The surface that the binder covered on its target, a lysozyme from Burkholderiaceae, was built from both helices and loops. It offered small polar side chains, exposed backbone groups and a hydrophobic patch around a tryptophan. The binder was a 63-residue miniprotein that met this surface with two helices. All structures and binding effects described here were computed, and none was measured.

Target sequence, possibly one domain of the full protein: MSMQMSDHGRSLLTQWEGYRNQAYDDGVGVLTIGVGHALTPTEKSSGALDINGTPVPYAGGISDDQVQALLAYDLRKYEGALNDAIATDLTQNQFDALVSFCFNIGVNGFQSSSALSDVNNNNLNAVPDDLRKWEKAGGVYNQGLANRRENEIKLWLGQI

Starting binder sequence: MKLNAAQFADELFDLGQDFAKFMKHFGSNPEDLPDEDLEEYILFMKFQFEKAEDIVRRYLENQ

Folding the sequences together gives this model.
Amino acid sequence: MSMQMSDHGRSLLTQWEGYRNQAYDDGVGVLTIGVGHALTPTEKSSGALDINGTPVPYAGGISDDQVQALLAYDLRKYEGALNDAIATDLTQNQFDALVSFCFNIGVNGFQSSSALSDVNNNNLNAVPDDLRKWEKAGGVYNQGLANRRENEIKLWLGQI
Amino acid sequence: MKLNAAQFADELFDLGQDFAKFMKHFGSNPEDLPDEDLEEYILFMKFQFEKAEDIVRRYLENQ
């Protein structure tokens, strides 16, 4: 099955992640722009983002439309990972929730998760609890991550 | 697909970002993890090393 995150899902993801029109240091020395886009070595060297094959200089900032185009481009990696790994048909809301989760914890984290295992064993009712396992930062409960997981669960359930 | 040096650097950077996202969640020592969390951690590490090997191999094949 080949799915893409919906406009609704991308809107929620942008809201949960936040975004910036200007490049900034993410607090640990990673230059970042848009919706959590870490600038690659090539982008830092060239001074431009590659959005759909078009170089977009970022020194002067990027528009809200360019932020969304960059997000859609970046999501291809996560959407691809889900489409390759998932053996069970999902609703659009369920797919969107897992893209958000994968975006937050990384592709290899998603592939190792009990959430993916339960999806592929058709244990879909277990997925909310599987997502709740990912509420820690540095091994300690983190309210922000817990809120993120509960929002992803609401999306999974079609409640938002 | 074979990689040139710039592509190699970008893919290695992306792999590092994936590692950082995961390790942000697991800030504790793996020896202190419950069995279920340890299984996920080990599987994650397996995927990380496999992807790193693939990146290196694709660069070396371009020579």
């Amino acid at each position: 099955m080949s799915m893409q995150m919906s406009d609704h899902g991308r809107s929620l993801l942008t809201q949960w992640e936040g975004y910036r029109n200007q490049a900034y240091d993410d607090g640990v020395g990673v230059l970042t722009i848009g919706v959590g886009h870490a600038l690659t070595p090539t982008e830092k060297s060239s001074g431009a983002l590659d959005i759909n094959g078009t170089p977009v200089p970022y020194a002067g900032g990027i528009s809200d439309d360019q932020v969304q185009a960059l997000l859609a481009y970046d999501l291809r990696k996560y959407e691809g990972a889900l489409n390759d790994a998932i053996a069970t048909d999902l609703t659009q809301n369920q797919f969107d929730a897992l893209v958000s989760f994968c975006f937050n914890i990384g592709v290899n984290g998603f592939q190792s998760s009990s959430a993916l295992s339960d999806v592929n064993n058709n244990n879909l009712n277990a997925v909310p609890d599987d997502l709740r396992k990912w509420e820690k930062a540095g091994g300690v409960y983190n309210q922000g991550l817990a809120n993120r997981r509960e929002n992803e669960i609401k999306l999974w359930l079609g409640q938002i | 697909m074979k990689l040139n040096a710039a592509q190699f650097a970008d893919e290695l950077f992306d792999l590092g970002q994936d590692f950082a996202k995961f390790m942000k969640h697991f800030g504790s020592n793996p020896e202190d993890l419950p069995d279920e969390d340890l299984e996920e951690y080990i599987l994650f590490m397996k995927f990380q090393f496999e992807k790193a090997e693939d990146i290196v191999r694709r660069y070396l094949e371009n020579q």

In the starting model, the binder's first helix ran from target residues A38 to T42, past the stretch from F103 to G109, to W134 and the loop that follows it. The second helix lay against target N108 to S114 and formed a salt bridge from binder E36 to target K133. Each trial introduced mutations into the template, the best design up to that point, and was compared with it.

Trial 1 combined F26K/Q48Y, and predicted affinity increased. In the first helix, F26 had simply rested against target W134. The lysine kept that contact and added a hydrogen bond to the backbone of target K133, as suits a side chain with a hydrocarbon stem and a polar tip. In the second helix, Y48 only grazed target N108, to which Q48 had been hydrogen bonded, although binder K51 now bonded to it. The lysine was the more plausible source of the gain, but neither mutation was tested alone. Both entered the template.

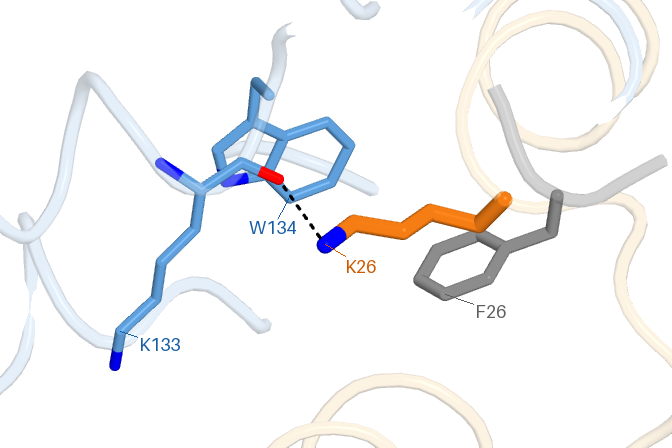
F26K beside target K133 and W134, with the old side chain in gray, the new one in orange and target residues in blue. In every panel, a dashed line is a polar contact in that particular model; the text goes by what most predictions agree on, which may be fewer bonds.

In trial 2, F22I decreased predicted affinity. The phenylalanine, in the first helix, had spanned target G109 and W134, whereas isoleucine reached only the tryptophan. Binder K26 also lost its backbone hydrogen bond. A branched aliphatic group probably filled this space less well than a flat ring, and F22 was retained.

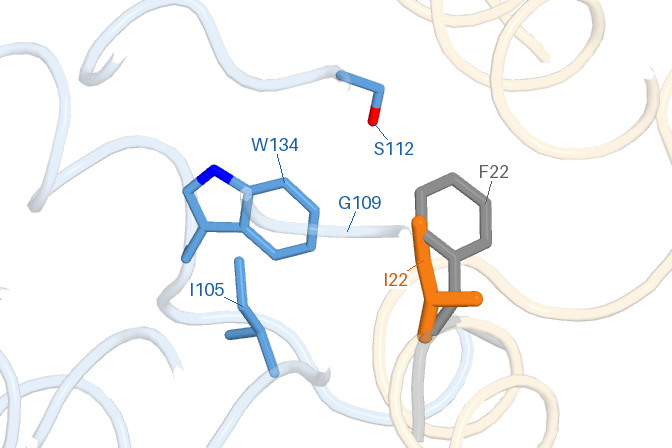
F22I with target I105, G109, S112 and W134.

Trial 3 introduced E40Q, which raised predicted affinity and was adopted. From the second helix, the glutamate had touched target S113 and hydrogen bonded to the side chain and backbone of S114. The glutamine lay instead against target S112 and W134. Since the design improved despite losing those bonds, a neutral amide may have been easier to bury beside the tryptophan than a carboxylate, which is costly to strip of water.

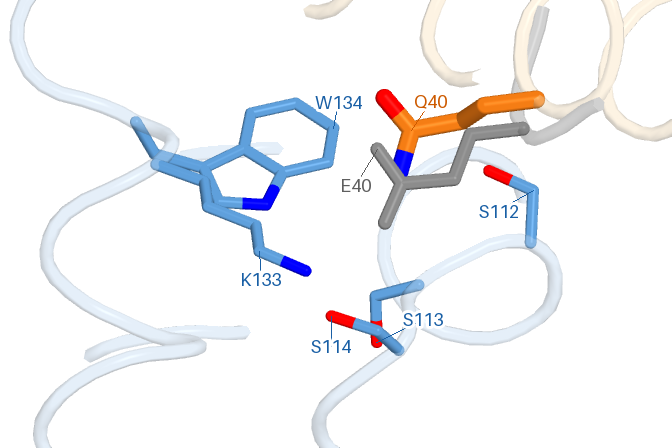
E40Q with target S112, S113, S114, K133 and W134.

Predicted affinity rose with H25M/F47L in trial 4, and the pair was carried forward. Methionine, in the first helix, touched the same target residues as the histidine had (N104, I105, W134 and L145), but without the hydrogen bond to N104. Leucine, in the second helix, preserved the phenylalanine's contacts with target N108 and Q111. A flexible, nonpolar methionine may have suited its largely hydrophobic surroundings better, although the two effects could not be separated.

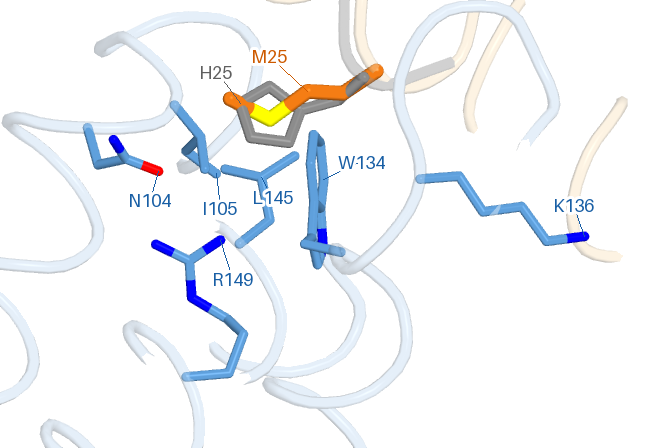
H25M among target N104, I105, W134, K136, L145 and R149.

K51E, in trial 5, increased predicted affinity and joined the template. Both the lysine and the glutamate hydrogen bonded to target N108 from the second helix, the former as a donor and the latter as an acceptor. Farther away, binder D10 gained a hydrogen bond to target T40. The acidic group may have been the better partner for the asparagine amide, but the contacts alone did not establish why.

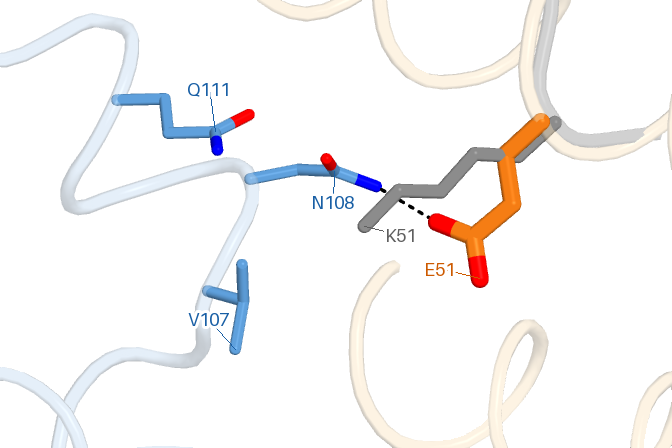
K51E near target V107, N108 and Q111.

Trial 6 tested F22V and produced a large decrease in predicted affinity, so it was discarded. Like isoleucine, valine touched target W134 but not G109. In addition, binder D18 gave up its hydrogen bonds to target N108 and formed a salt bridge with target K77. The smaller side chain seemed to have disturbed the seating of the first helix, and the new salt bridge did not compensate.

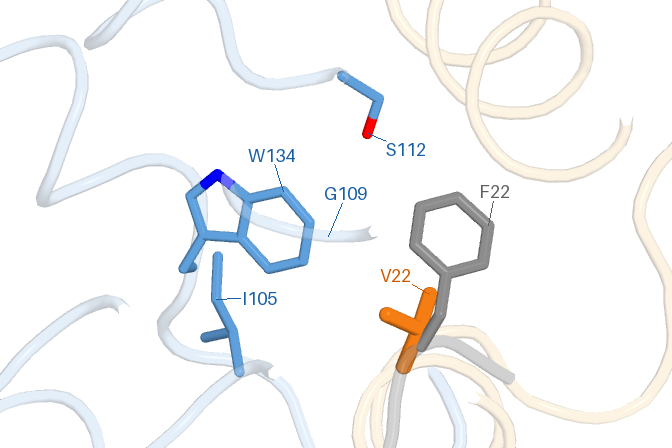
F22V with target I105, G109, S112 and W134.

With M25H/E51T in trial 7, predicted affinity fell and the template was left unchanged. The restored histidine regained its hydrogen bond to target N104 and kept the surrounding contacts, while the short threonine barely reached target N108 and made no hydrogen bond to it. Either mutation could have been responsible, but recovering the bond to N104 was not enough to sustain the pair.

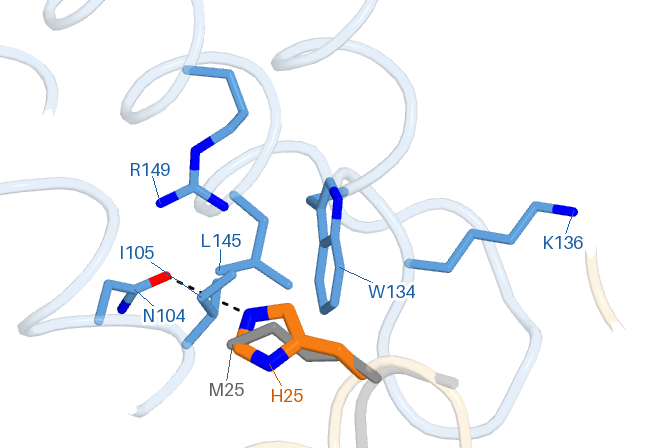
M25H among target N104, I105, W134, K136, L145 and R149.

Trial 8, F22R, lowered predicted affinity and was not kept. Arginine maintained contact with both target G109 and W134, and its backbone hydrogen bonded to that of target I105. Elsewhere, binder Q40 lost a bond to the backbone of target S112. Reaching the same neighbours as phenylalanine was therefore insufficient, perhaps because a charged group was poorly accommodated where a nonpolar ring had been.

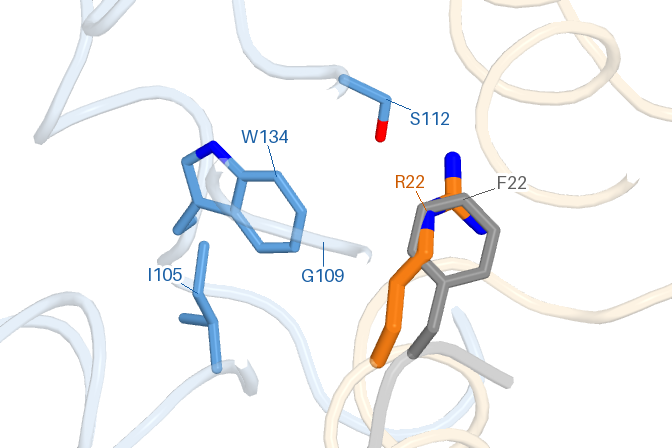
F22R with target I105, G109, S112 and W134.

Trial 9 paired K26R/E51A, which decreased predicted affinity and was set aside. Arginine reproduced the lysine's contacts with the target, lying on W134 and bonding to the K133 backbone. Alanine, however, could not hydrogen bond to the target's N108 side chain. As in trial 7, the loss of that bond accompanied a poorer result, which pointed to position 51 without clearing the arginine.

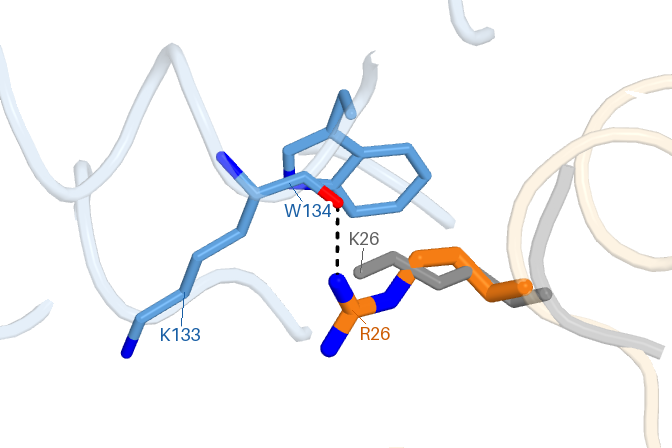
K26R beside target K133 and W134.

In trial 10, K24F left predicted affinity essentially unchanged, and the template kept its lysine. At this position in the first helix, both residues touched target A137 and formed a backbone-to-backbone hydrogen bond with target G138. The aromatic ring found no additional partner.

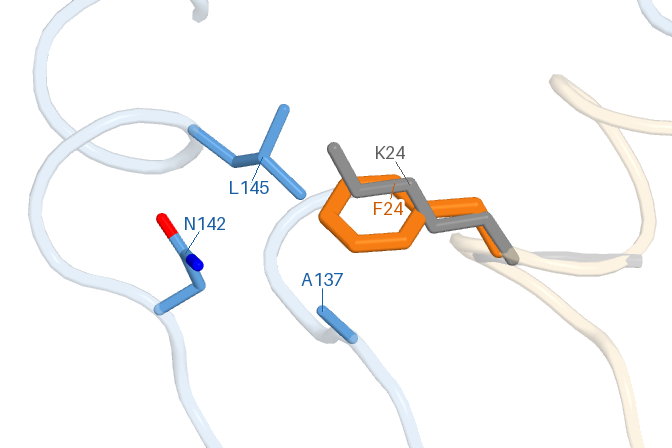
K24F near target A137, N142 and L145.

K24A, in trial 11, made no appreciable difference to predicted affinity and was not adopted. Alanine lost the contact with target A137 but preserved the main-chain bond to target G138. This suggested that position 24 contributed mainly through its backbone.

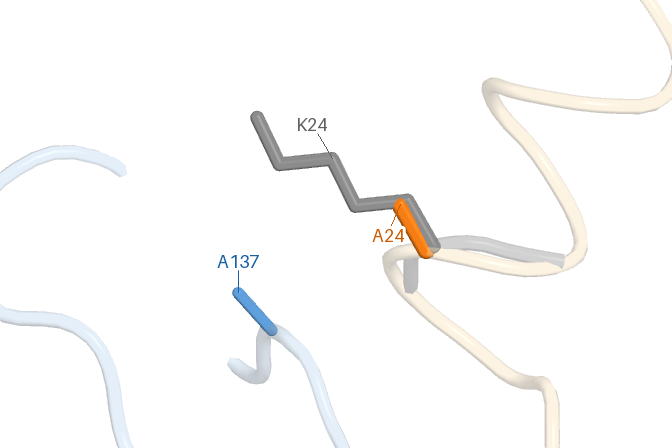
K24A next to target A137.

Predicted affinity decreased with L15I/L43V in trial 12, and both leucines were retained. In the first helix, L15 had only brushed target N108, and isoleucine made no consistent contact. In the second, valine still touched target S112, as L43 had. Binder F44 lost contact with target G109, however, and binder D10 with target T40. Both new residues branch at the β-carbon and favor helices less than leucine does, so a subtle change in the binder's own structure was a possible cause.

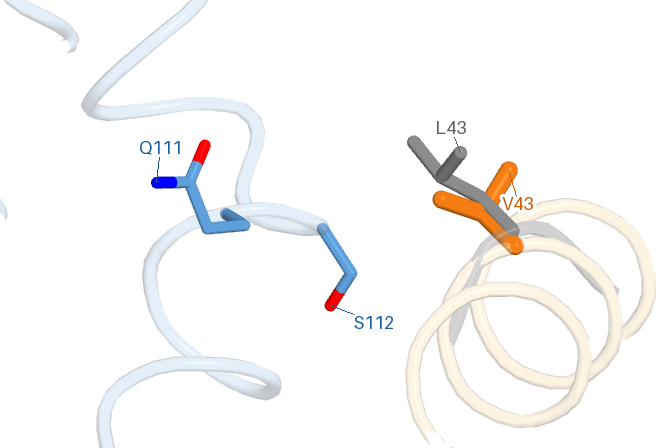
L43V beside target Q111 and S112.

Trial 13 introduced K21P/E36Q, and predicted affinity fell sharply. Proline still touched target I105 but could not replace the lysine's hydrogen bond to the backbone of target F103. Lacking an amide hydrogen, it was also likely to strain the first helix. Meanwhile, neutralizing E36 in the second helix removed the salt bridge to target K133. Either loss could have contributed, and the pair was rejected.

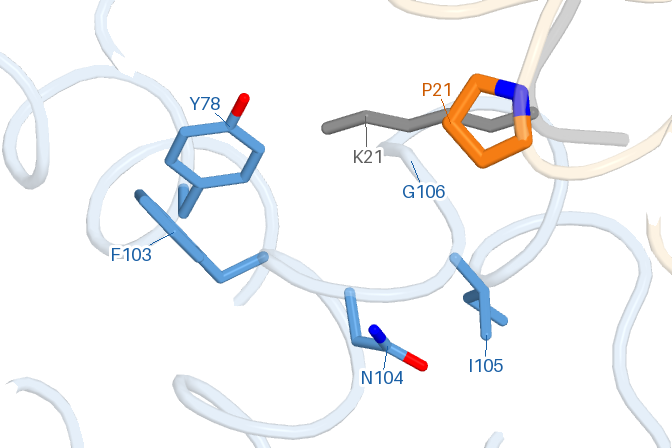
K21P with target Y78, F103, N104, I105 and G106.

A large drop in predicted affinity followed M25K/K26H in trial 14, so neither mutation was kept. K25 stayed on target W134 but left N104, I105 and L145, contacting K136 and the backbones of K133 and G139 instead. H26 had no persistent contact with the target. Although K25 took over the bond to K133, the hydrophobic patch lost much of its cover, which probably outweighed the new polar interactions.

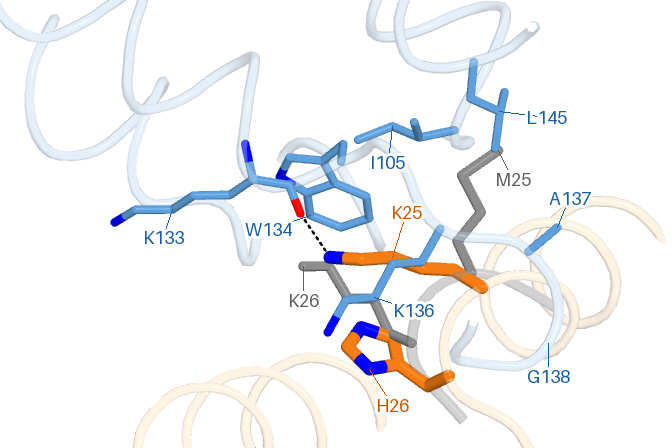
M25K/K26H with target I105, K133, W134, K136, A137, G138 and L145.

In trial 15, D14N/L47R greatly decreased predicted affinity and was discarded. In the first helix, D14 had lain just within reach of target T40 and K77, and asparagine grazed only T40. Arginine kept the leucine's contacts with target N108 and Q111 and added a hydrogen bond to the Q111 backbone. These contacts did not explain so large a loss. Both mutations made the binder more positive, which may have been unfavorable near target K77 or costly where arginine was partly buried.

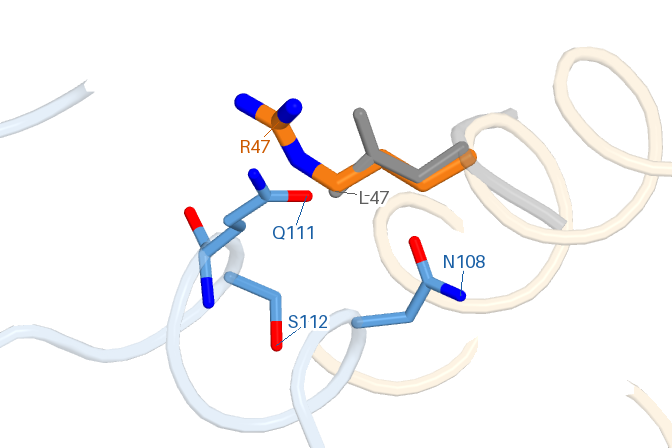
L47R with target N108, Q111 and S112.

Trial 16 tested K24T, and predicted affinity stayed about the same, as did the template. Threonine maintained both the contact with target A137 and the backbone bond to target G138. Together with the phenylalanine and alanine variants, it indicated that this position tolerated very different side chains.

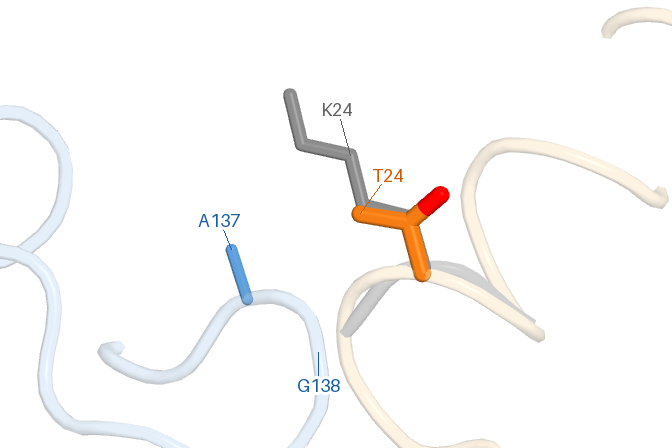
K24T beside target A137 and G138.

F22A/M25I reduced predicted affinity in trial 17 and was not carried forward. Alanine lost the ring's contacts with target G109 and W134, showing only a backbone bond to target I105. Isoleucine touched target W134, K136 and L145 but, unlike methionine, missed N104 and I105. The result was consistent with poorer filling of the hydrophobic patch, although the share of each mutation was unknown.

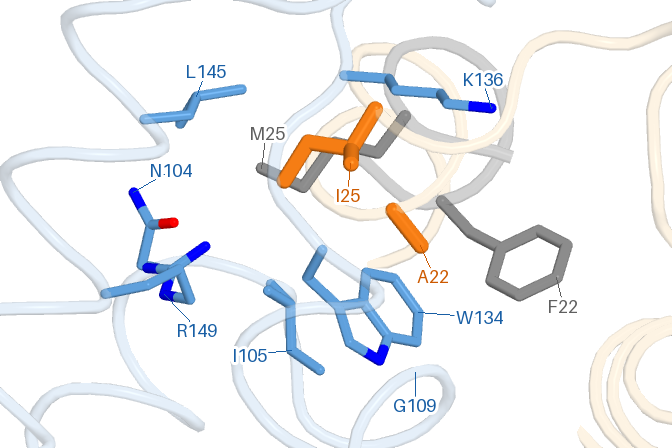
F22A/M25I among target N104, I105, G109, W134, K136, L145 and R149.

Trial 18 combined K26I/F44T, which decreased predicted affinity and was rejected. Isoleucine lost the lysine's contacts with target K133 and W134 and only skimmed G138 and G139. In the second helix, threonine kept the contact with target N108 and hydrogen bonded to S112, but no longer covered G109. Binder D18 also exchanged its bonds to target N108 for one to target Y78, suggesting that the pair had unsettled the middle of the interface.

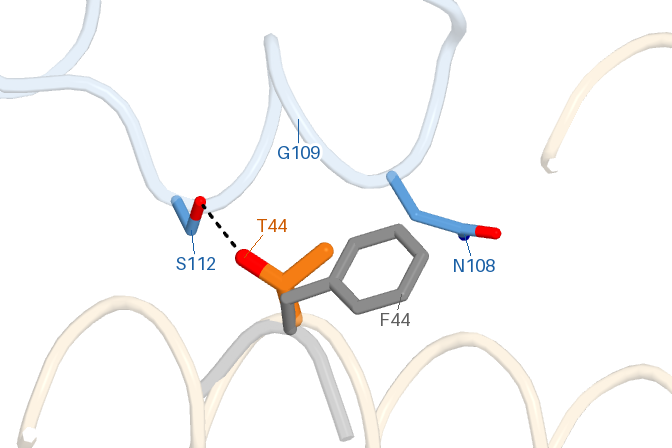
F44T with target N108, G109 and S112.

In trial 19, Q17L/K26V caused a large decrease in predicted affinity, and the template stood. In the first helix, leucine settled against target A38, which the glutamine had scarcely reached. Valine, like isoleucine before it, lost target K133 and W134 and lay loosely near G138 and G139. The recurring loss suggested that position 26 needed a longer side chain with a hydrogen bond donor, although an effect of Q17L could not be excluded.

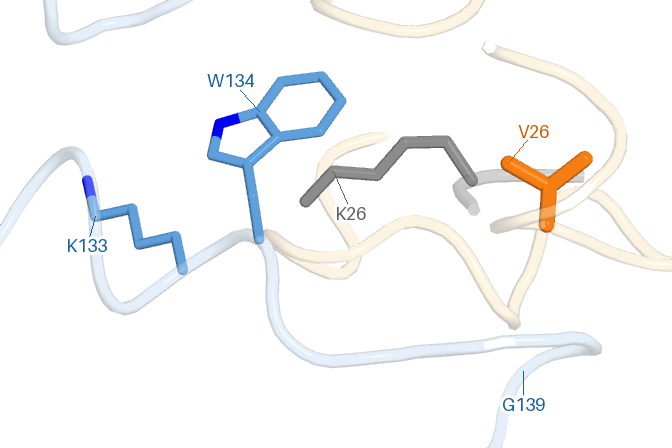
K26V with target K133, W134 and G139.

The best design overall was therefore the template established in trial 5, which carried H25M/F26K/E40Q/F47L/Q48Y/K51E. Its predicted affinity was far higher than that of the starting binder, and its interface was modelled with confidence.

Final binder sequence: MKLNAAQFADELFDLGQDFAKFMKMKGSNPEDLPDEDLEQYILFMKLYFEEAEDIVRRYLENQ

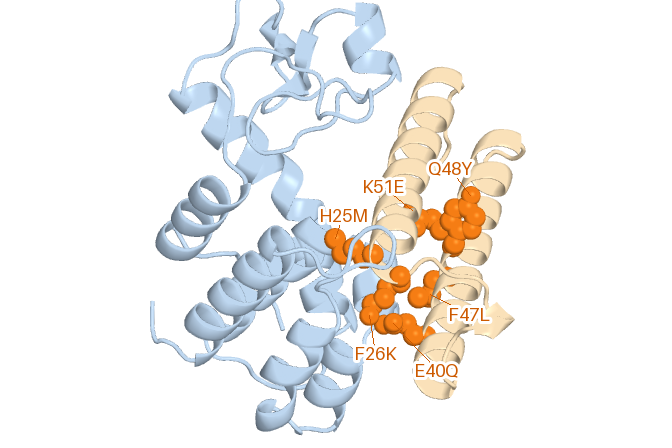
The final complex, with the target in pale blue, the binder in pale orange and the side chains that differ from the start as orange spheres.

Taken together, the predictions favored a binder that surrounded target W134 with nonpolar surface. This meant an aromatic ring at binder position 22, a flexible hydrophobic residue such as methionine at 25, a neutral amide at 40, and a long side chain such as lysine at 26 that could also bond to the target's K133 backbone. Around target N108, they favored hydrogen bonds from the acidic binder residues D18 and E51, alongside the hydrophobic L43, F44 and L47. Binder A9, D10 and F13 covered target A38 to T42, but were never varied. Binder K21 and E36 supplied a backbone hydrogen bond and a salt bridge, respectively, while position 24 accepted every side chain tried.

The predictions argued against smaller or charged replacements for F22. With less certainty, because these mutations came in pairs, they also disfavored proline within the first helix, positive charge at 25 or 47, β-branched residues at 26, and short side chains at 51. An added hydrogen bond was not a reliable sign of higher predicted affinity on this surface, where the fit and charge of the whole side chain appeared to matter more.